# Mutational analysis of a minibinder against a Lactococcus nucleotidyltransferase domain-containing protein

The target was a nucleotidyltransferase domain-containing protein from Lactococcus.

Target sequence: MILTIEEITKKVAPIAKKYNLKEVYLFGSYARGEAREDSDIDLLYVKFDNSMSLTTKYMLLDELEDSLGKKVDLVSLQAFVMNKKVPGTDEILENIEQEREEIYAA

Starting binder sequence: QDKKEFKRVKKRIKKRLKERKKKLKELIKKAKEDKKLIKMVKILLNKLQTIYDKVVSNGDGDDEKVIDKHKDIDDSVQAKIRVLEFLIKKLQ

In silico complex, binder last:
């Protein structure tokens, strides 16, 4: 089953609010309209403050996967920014910026 | 109750770390003869192994605090895996 962006937004938004996320973006094949039955859902998240505990991050991931019924690749935008000196990071960030869809903002 | 929930989260973390290790081993194969990319993947594998060992050797009780010492490293590792996947796909 391939979810629509509207369905993903409805399922993700209340979870993002519960975990006090600042922003969540959809990117990858779902954002490009190229998702297949076996496609992971690629989510980019932004936290308000410094960090979410590792335990809390994995509780968030479990809730997202349970709600969406799909495997989720949950990626930190802040971590990409911190790794900006790694070759290729600017190019991947530019690609994500062009395709991403905002699905939650606090 | 809390020990049961923590054991579930710990099992999930171990599963995800194993999946990341498997992904990085596949990336070494796809990196072909690019020595710089292979070195980057091997450095990341060592970091993941360190996190995995600490998660596995962490017993019970207040072990959540020990695991949570690695919170920012997990996000950094995942971002680097995405960059490495991108770079290696450009080889082909």
């Amino acid at each position: 089953m391939i979810l629509t962006i509207e369905e993903i937004t409805k399922k993700v938004a209340p979870i993002a609010k519960k975990y006090n996320l600042k922003e969540v973006y959809l990117f990858g094949s779902y954002a490009r309209g190229e998702a297949r039955e076996d496609s992971d859902i690629d989510l980019l998240y932004v936290k308000f403050d410094n960090s979410m505990s590792l335990t809390t991050k994995y509780m968030l991931l479990d809730e997202l996967e349970d709600s969406l019924g799909k495997k989720v690749d949950l990626v930190s935008l802040q971590a990409f920014v911190m790794n900006k000196k790694v070759p290729g990071t600017d190019e991947i960030l530019e690609n994500i910026e062009q395709e991403r869809e905002e699905i939650y903002a606090a | 109750q809390d020990k049961k929930e923590f054991k579930r989260v710990k099992k999930r973390i171990k599963k995800r770390l194993k999946e990341r290790k498997k992904k990085l081993k596949e990336l070494i194969k796809k990196a072909k003869e690019d020595k710089k990319l292979i070195k980057m993947v091997k450095i990341l594998l060592n970091k993941l192994q360190t996190i995995y060992d600490k998660v596995v050797s962490n017993g019970d009780g207040d072990d959540e605090k020990v695991i949570d010492k690695h919170k920012d490293i997990d996000d950094s590792v995942q971002a680097k895996i995405r960059v490495l996947e991108f770079l290696i796909k450009k080889l082909q």

All structures and effects described here were predicted by computation, and none rested on a binding measurement.

(1) Asp75→Glu, in helix 3 of the binder, was predicted to bind better than the starting design. The longer acid kept the hydrogen bond to target Tyr45, the salt bridge to target Lys47 and the contact with target Ser76, but gave up the salt bridge to target Lys57. Elsewhere, binder Glu64 and Lys71 gained hydrogen bonds to the target, while some packing was lost. The extra methylene may have let the helix settle more favorably against the surface. This variant became the reference, the best design so far, on which further mutations were made and judged.

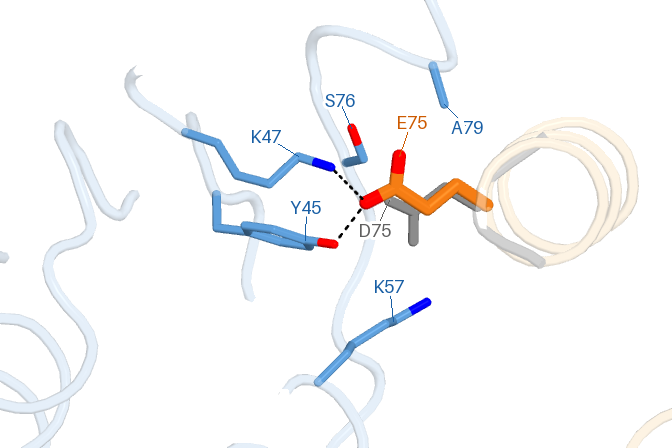
Asp75→Glu is shown with the old side chain in gray, the new one in orange, and target Tyr45, Lys47, Lys57 and Ser76 in blue. The close-ups each come from a single predicted structure, whose polar contacts are dashed; the text goes by what most predictions agree on, which may be fewer bonds.

(2) Lys71→Leu, in binder helix 3, ranked about the same as the reference and was not kept. Lysine had donated hydrogen bonds to the backbone of target Asn50 and Met52. Leucine could not, and lay instead against target Lys47, Met52, Ser53, Leu54 and Lys57. Broader packing apparently made up for the lost polar contacts.

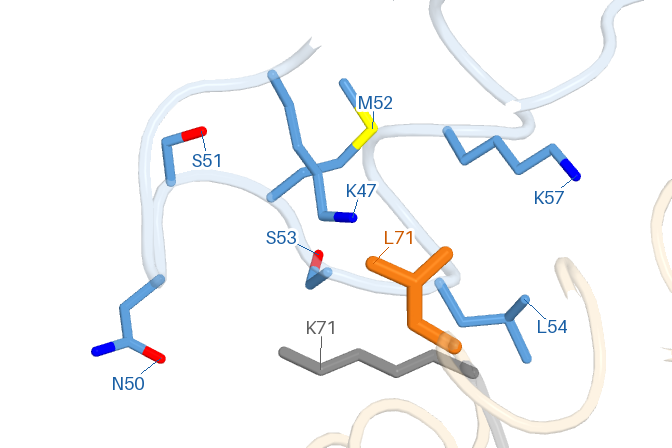
Lys71→Leu is shown beside target Lys47, Asn50, Met52, Leu54 and Lys57.

(3) Lys71→Arg, at the same binder position, was expected to be a weaker binder and was set aside. Arginine preserved the hydrogen bonds to the target backbone but brought its positive charge close to target Lys47, and binder Glu64 lost its contacts with target Ser53 and Thr55. Repulsion that the shorter lysine had avoided was a plausible cause.

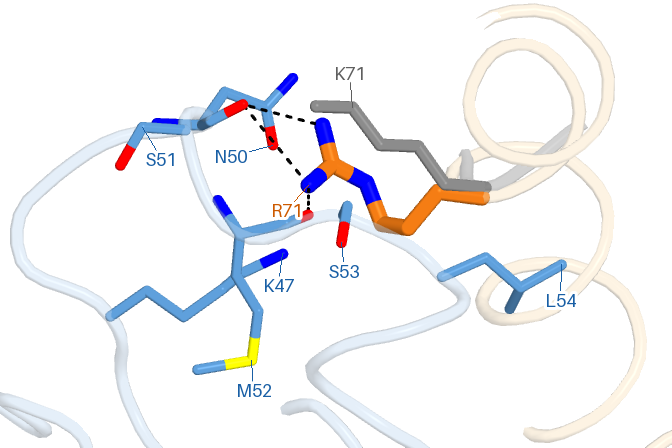
Lys71→Arg is shown with target Lys47, Asn50, Met52 and Leu54.

(4) Arg82→Gln, further along binder helix 3, left predicted binding essentially unchanged, and arginine was retained. Glutamine lost the salt bridges to target Asp42 and Asp73, but still rested against target Phe27 and Phe80 and added Val75. Packing may therefore have mattered more here than charge, since ion pairs often repay little beyond the cost of removing their water.

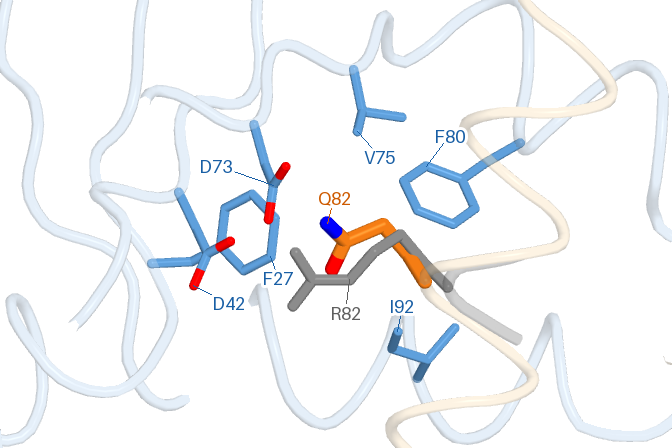
Arg82→Gln is shown among target Phe27, Asp42, Asp73, Val75 and Phe80.

(5) Arg12→Phe, in binder helix 1, was expected to be a stronger binder and became the reference. Arginine had formed a salt bridge with target Asp62. The phenyl ring still touched that residue and also reached Tyr58 and Leu61 on the same target helix, while binder Arg8 took over the salt bridge. The gain probably came from covering a hydrophobic patch without leaving the adjacent acid unpaired.

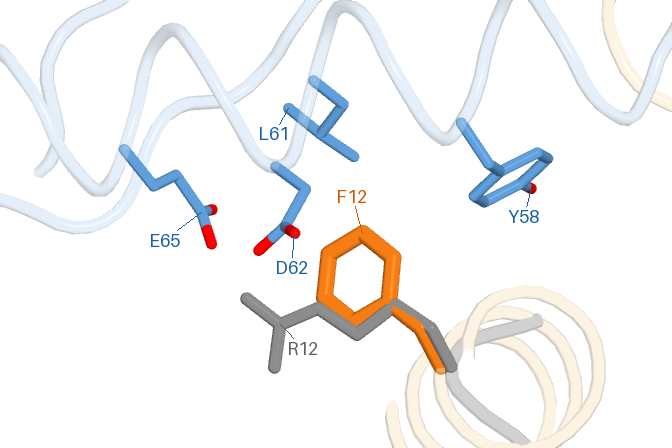
Arg12→Phe is shown against target Tyr58, Leu61, Asp62 and Glu65.

(6) Ser76→Gly, in binder helix 3, ranked level with the reference and was not adopted. The serine hydrogen bond to target Asn83 disappeared, and glycine only grazed target Ala79 and Asn83. Either that bond contributed little, or a new contact between binder Phe86 and target Asn95 offset its loss.

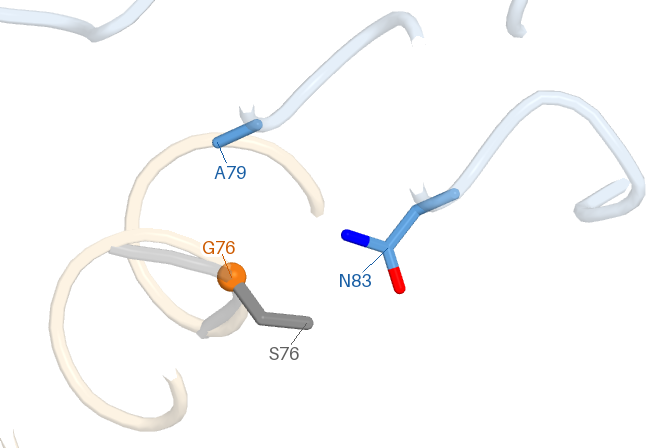
Ser76→Gly is shown next to target Ala79 and Asn83.

(7) The binder mutations Arg16→Lys, Val77→Tyr and Val83→Thr together ranked better, and all were carried into the new reference. In helix 1, Lys16 kept the salt bridge to target Glu65 and the contact with Tyr58, exchanging a hydrogen bond to the backbone of target Val72 for packing against Leu61. In helix 3, position 77 had no persistent target contact before or after. Thr83 stayed against target Gly88 and met Ile92 in place of Phe80 and Thr89. Binder Met40 and Arg82 also gained contacts, with target Pro87 and Ile92 respectively. No mutation was tested alone, so none could be credited individually.

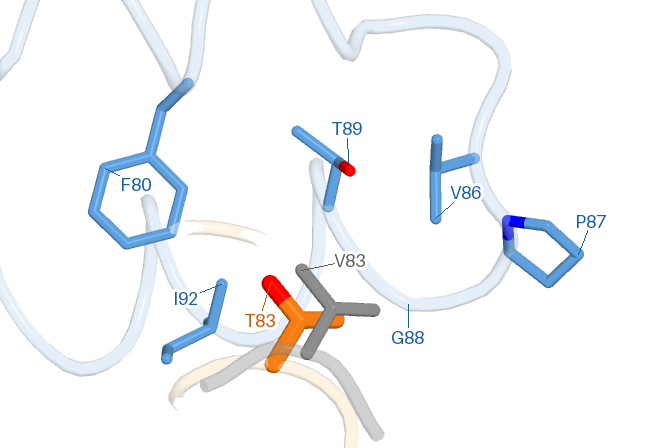
Val83→Thr is shown with target Phe80, Gly88, Thr89 and Ile92.

(8) Lys80→Glu, in binder helix 3, was predicted to bind about as well as the reference, which stayed in place. Lysine had touched target Asn83 and Val86, whereas glutamate touched only Val86. Neither formed a salt bridge with the target, which may explain why reversing the charge mattered so little.

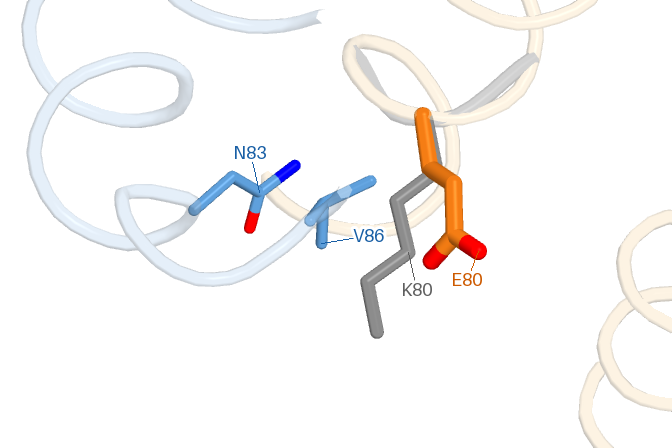
Lys80→Glu is shown beside target Asn83 and Val86.

(9) Ser76→Leu, in binder helix 3, was predicted to bind worse and was discarded. Leucine gained packing against target Ala79 and Met82, and the backbone hydrogen bond to target Asn83 survived, although the side-chain bond did not. Binder Lys71 and Asp72 also lost hydrogen bonds to target Met52 and Asn50 respectively. Because glycine had been tolerated in an earlier reference, displacement by the bulkier side chain seemed a likelier cause than loss of the hydroxyl.

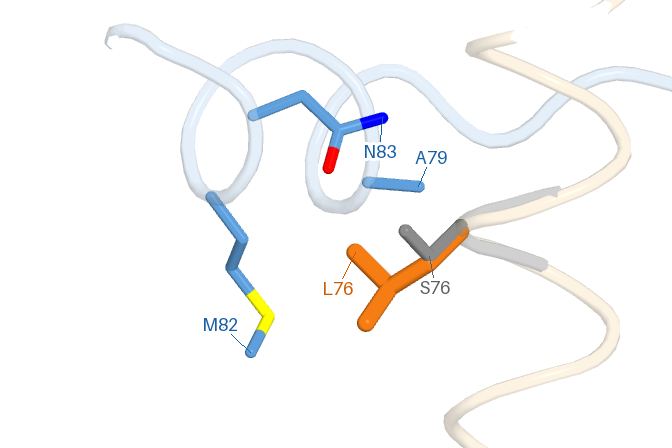
Ser76→Leu is shown with target Ala79, Met82 and Asn83.

(10) Ile67→Phe, Asp72→Glu and Ser76→Leu, all in binder helix 3, ranked worse and were not kept. Phe67 added target Tyr58 to the existing contact with Leu54, Glu72 lost the hydrogen bond to target Asn50, and Leu76 again lay against target Ala79 and Met82. The salt bridge from binder Arg8 to target Asp62 was also lost. Leu76 had been unfavorable alone and could have accounted for the decline, leaving the other effects unresolved.

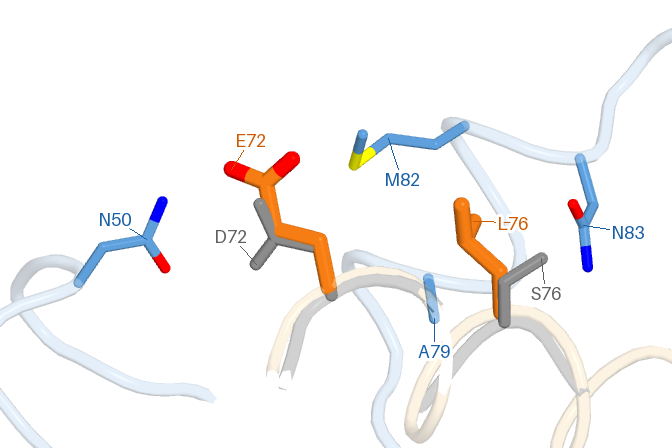
Ser76→Leu and Asp72→Glu are shown with target Asn50, Ala79, Met82 and Asn83.

(11) The variant combining Lys21→Ile in helix 1 with Asp72→Glu and Asp74→Glu in helix 3 was expected to be a much weaker binder and was rejected. Position 21 made no lasting target contact in either form. Glu72 kept the hydrogen bond to target Asn50, and Glu74 reproduced the aspartate's interactions with target Leu54, Lys57 and Tyr58. Binder Arg82 lost target Ile92, while binder Gln78 gained a hydrogen bond. These modest changes did not explain so large a decline, although the longer acids may have held their partners only under strain.

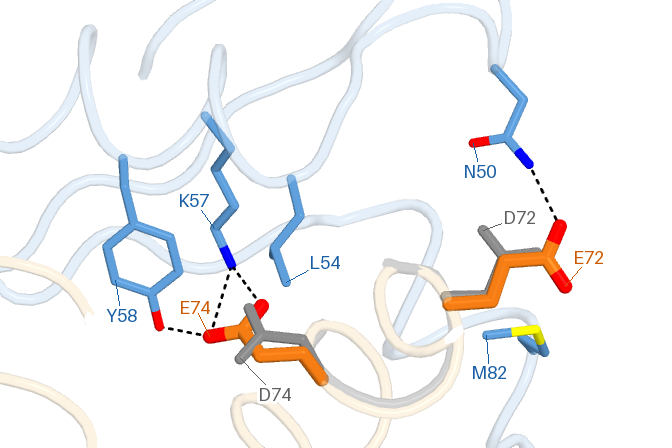
Asp74→Glu and Asp72→Glu are shown with target Asn50, Leu54, Lys57 and Tyr58.

(12) Ile13→Val, in binder helix 1, was predicted to bind far worse, so isoleucine stayed. Both side chains rested against target Tyr58, and the contacts offered no explanation. Valine is shorter by one carbon, so a close fit against that ring, or within the binder itself, may have been loosened.

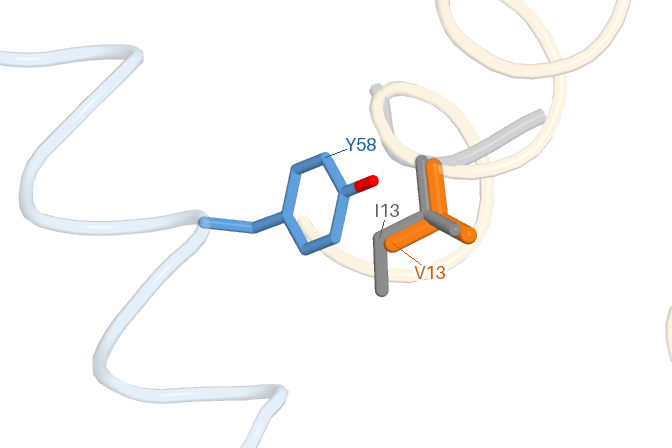
Ile13→Val is shown against target Tyr58.

(13) Phe6→Val, near the start of binder helix 1, ranked worse and was dropped. Phenylalanine had only brushed target Thr55, and valine made no stable contact. Binder Glu5 gained a contact with target Met59, while binder Lys71 lost its hydrogen bond to target Met52. With so little direct contact at stake, the effect may have been indirect, through the seating of the helices.

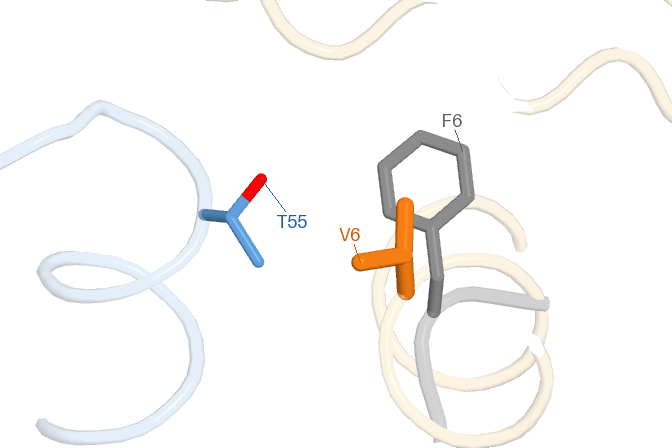
Phe6→Val is shown near target Thr55.

(14) With Ile13→Val, Arg20→His and Lys71→Leu, the binder ranked far worse, and the reference stood. Val13 touched target Leu54 instead of Tyr58. His20, also in helix 1, removed a positive charge from beside target Lys57 but lost the hydrogen bond to Tyr58. Leu71 again traded backbone hydrogen bonds for packing. Val13 was the likeliest cause, since it had produced a large decline alone, whereas Leu71 had been neutral in an earlier reference.

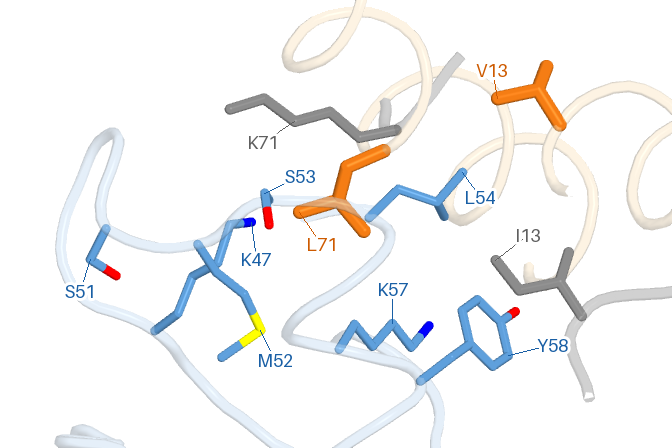
Lys71→Leu and Ile13→Val are shown with target Met52, Ser53, Leu54, Lys57 and Tyr58.

(15) Met40→Arg, in binder helix 2, was expected to be a comparable binder and was not carried forward. Arginine maintained the contact with target Pro87 and added a hydrogen bond to its backbone. Such a bond to a loop may have gained little in competition with water.

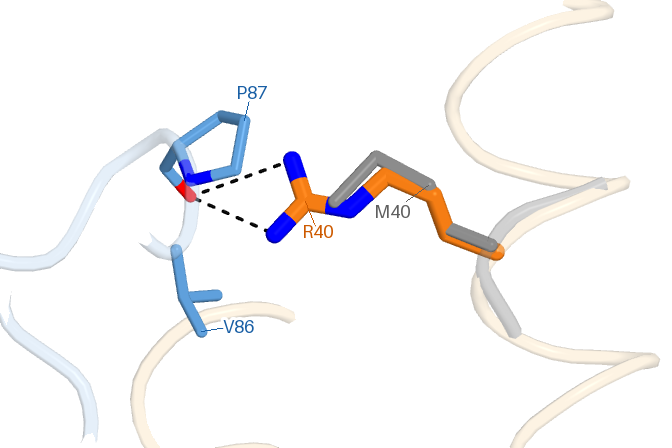
Met40→Arg is shown beside target Val86 and Pro87.

(16) The binder mutations Ile13→Phe, Lys71→Ser and Glu75→Asn gave a variant predicted to bind far worse, and none was retained. Phe13 reached target Leu54 as well as Tyr58. Ser71 held the backbone of target Met52 but not Asn50. Asn75 hydrogen-bonded to target Tyr45 and Lys57 but, being neutral, lost the salt bridge to Lys47. Binder Asp68 and Asp72 also lost hydrogen bonds. Crowding at position 13 and a weakened polar network were both plausible causes, but could not be separated.

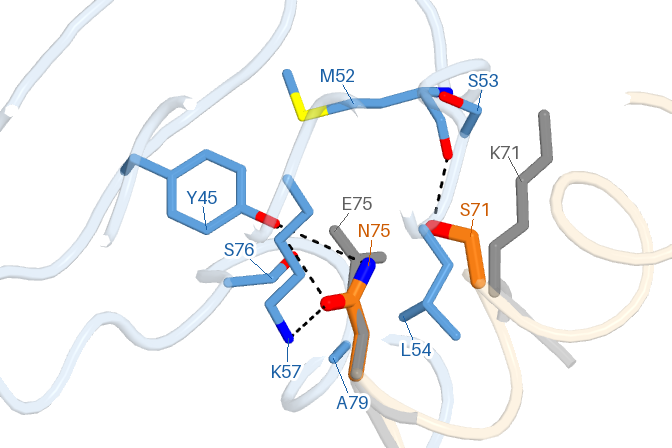
Glu75→Asn and Lys71→Ser are shown with target Tyr45, Met52, Leu54, Lys57 and Ser76.

(17) Arg8→Lys in binder helix 1, with Glu64→Tyr and Lys71→Glu in helix 3, ranked far worse and was not adopted. Lys8 did not maintain the salt bridge to target Asp62, and Tyr64 made only marginal contact with target Thr55, where glutamate had packed. Glu71 gained a salt bridge to target Lys47 but could not donate hydrogen bonds to the backbone of Asn50 and Met52. Binder Ile67 and Asp72 lost their contacts too. The new ion pair apparently did not offset these losses, though no single mutation could be blamed.

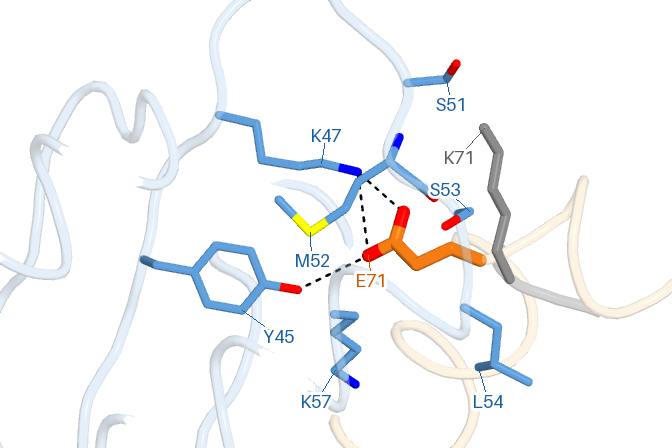
Lys71→Glu is shown with target Lys47, Met52, Ser53 and Leu54.

The best design overall was variant 7, which carried Arg12→Phe, Arg16→Lys, Asp75→Glu, Val77→Tyr and Val83→Thr. It was predicted to bind far better than the starting design, and its interface was modelled with confidence.

Final binder sequence: QDKKEFKRVKKFIKKKLKERKKKLKELIKKAKEDKKLIKMVKILLNKLQTIYDKVVSNGDGDDEKVIDKHKDIDESYQAKIRTLEFLIKKLQ

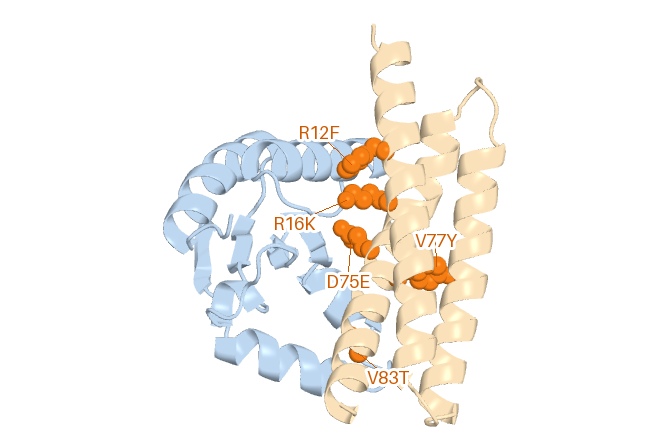
The final complex is shown with the target in pale blue, the binder in pale orange and the side chains that differ from the start as orange spheres.

Taken together, the predictions favored a binder whose helix 1 covered the hydrophobic patch at target Tyr58 and Leu61. This called for phenylalanine at position 12 and isoleucine at 13, flanked by basic residues at 8 and 16 that paired with target Asp62 and Glu65. On helix 3, they favored glutamate at 75, facing target Tyr45 and Lys47, and accepted lysine or leucine at 71. The best design also kept Asp74 against target Lys57 and Tyr58 and placed Thr83 against target Gly88 and Ile92, although neither choice was tested alone. Position 82 accepted arginine or glutamine against target Phe27 and Phe80, and the charge changes tried at 40 and 80 made little difference.

The predictions disfavored valine at binder positions 6 and 13, a bulky leucine at 76, and arginine at 71 beside target Lys47. Lengthening the acids at 72 and 74 was also suspect, though only on the evidence of combined mutations.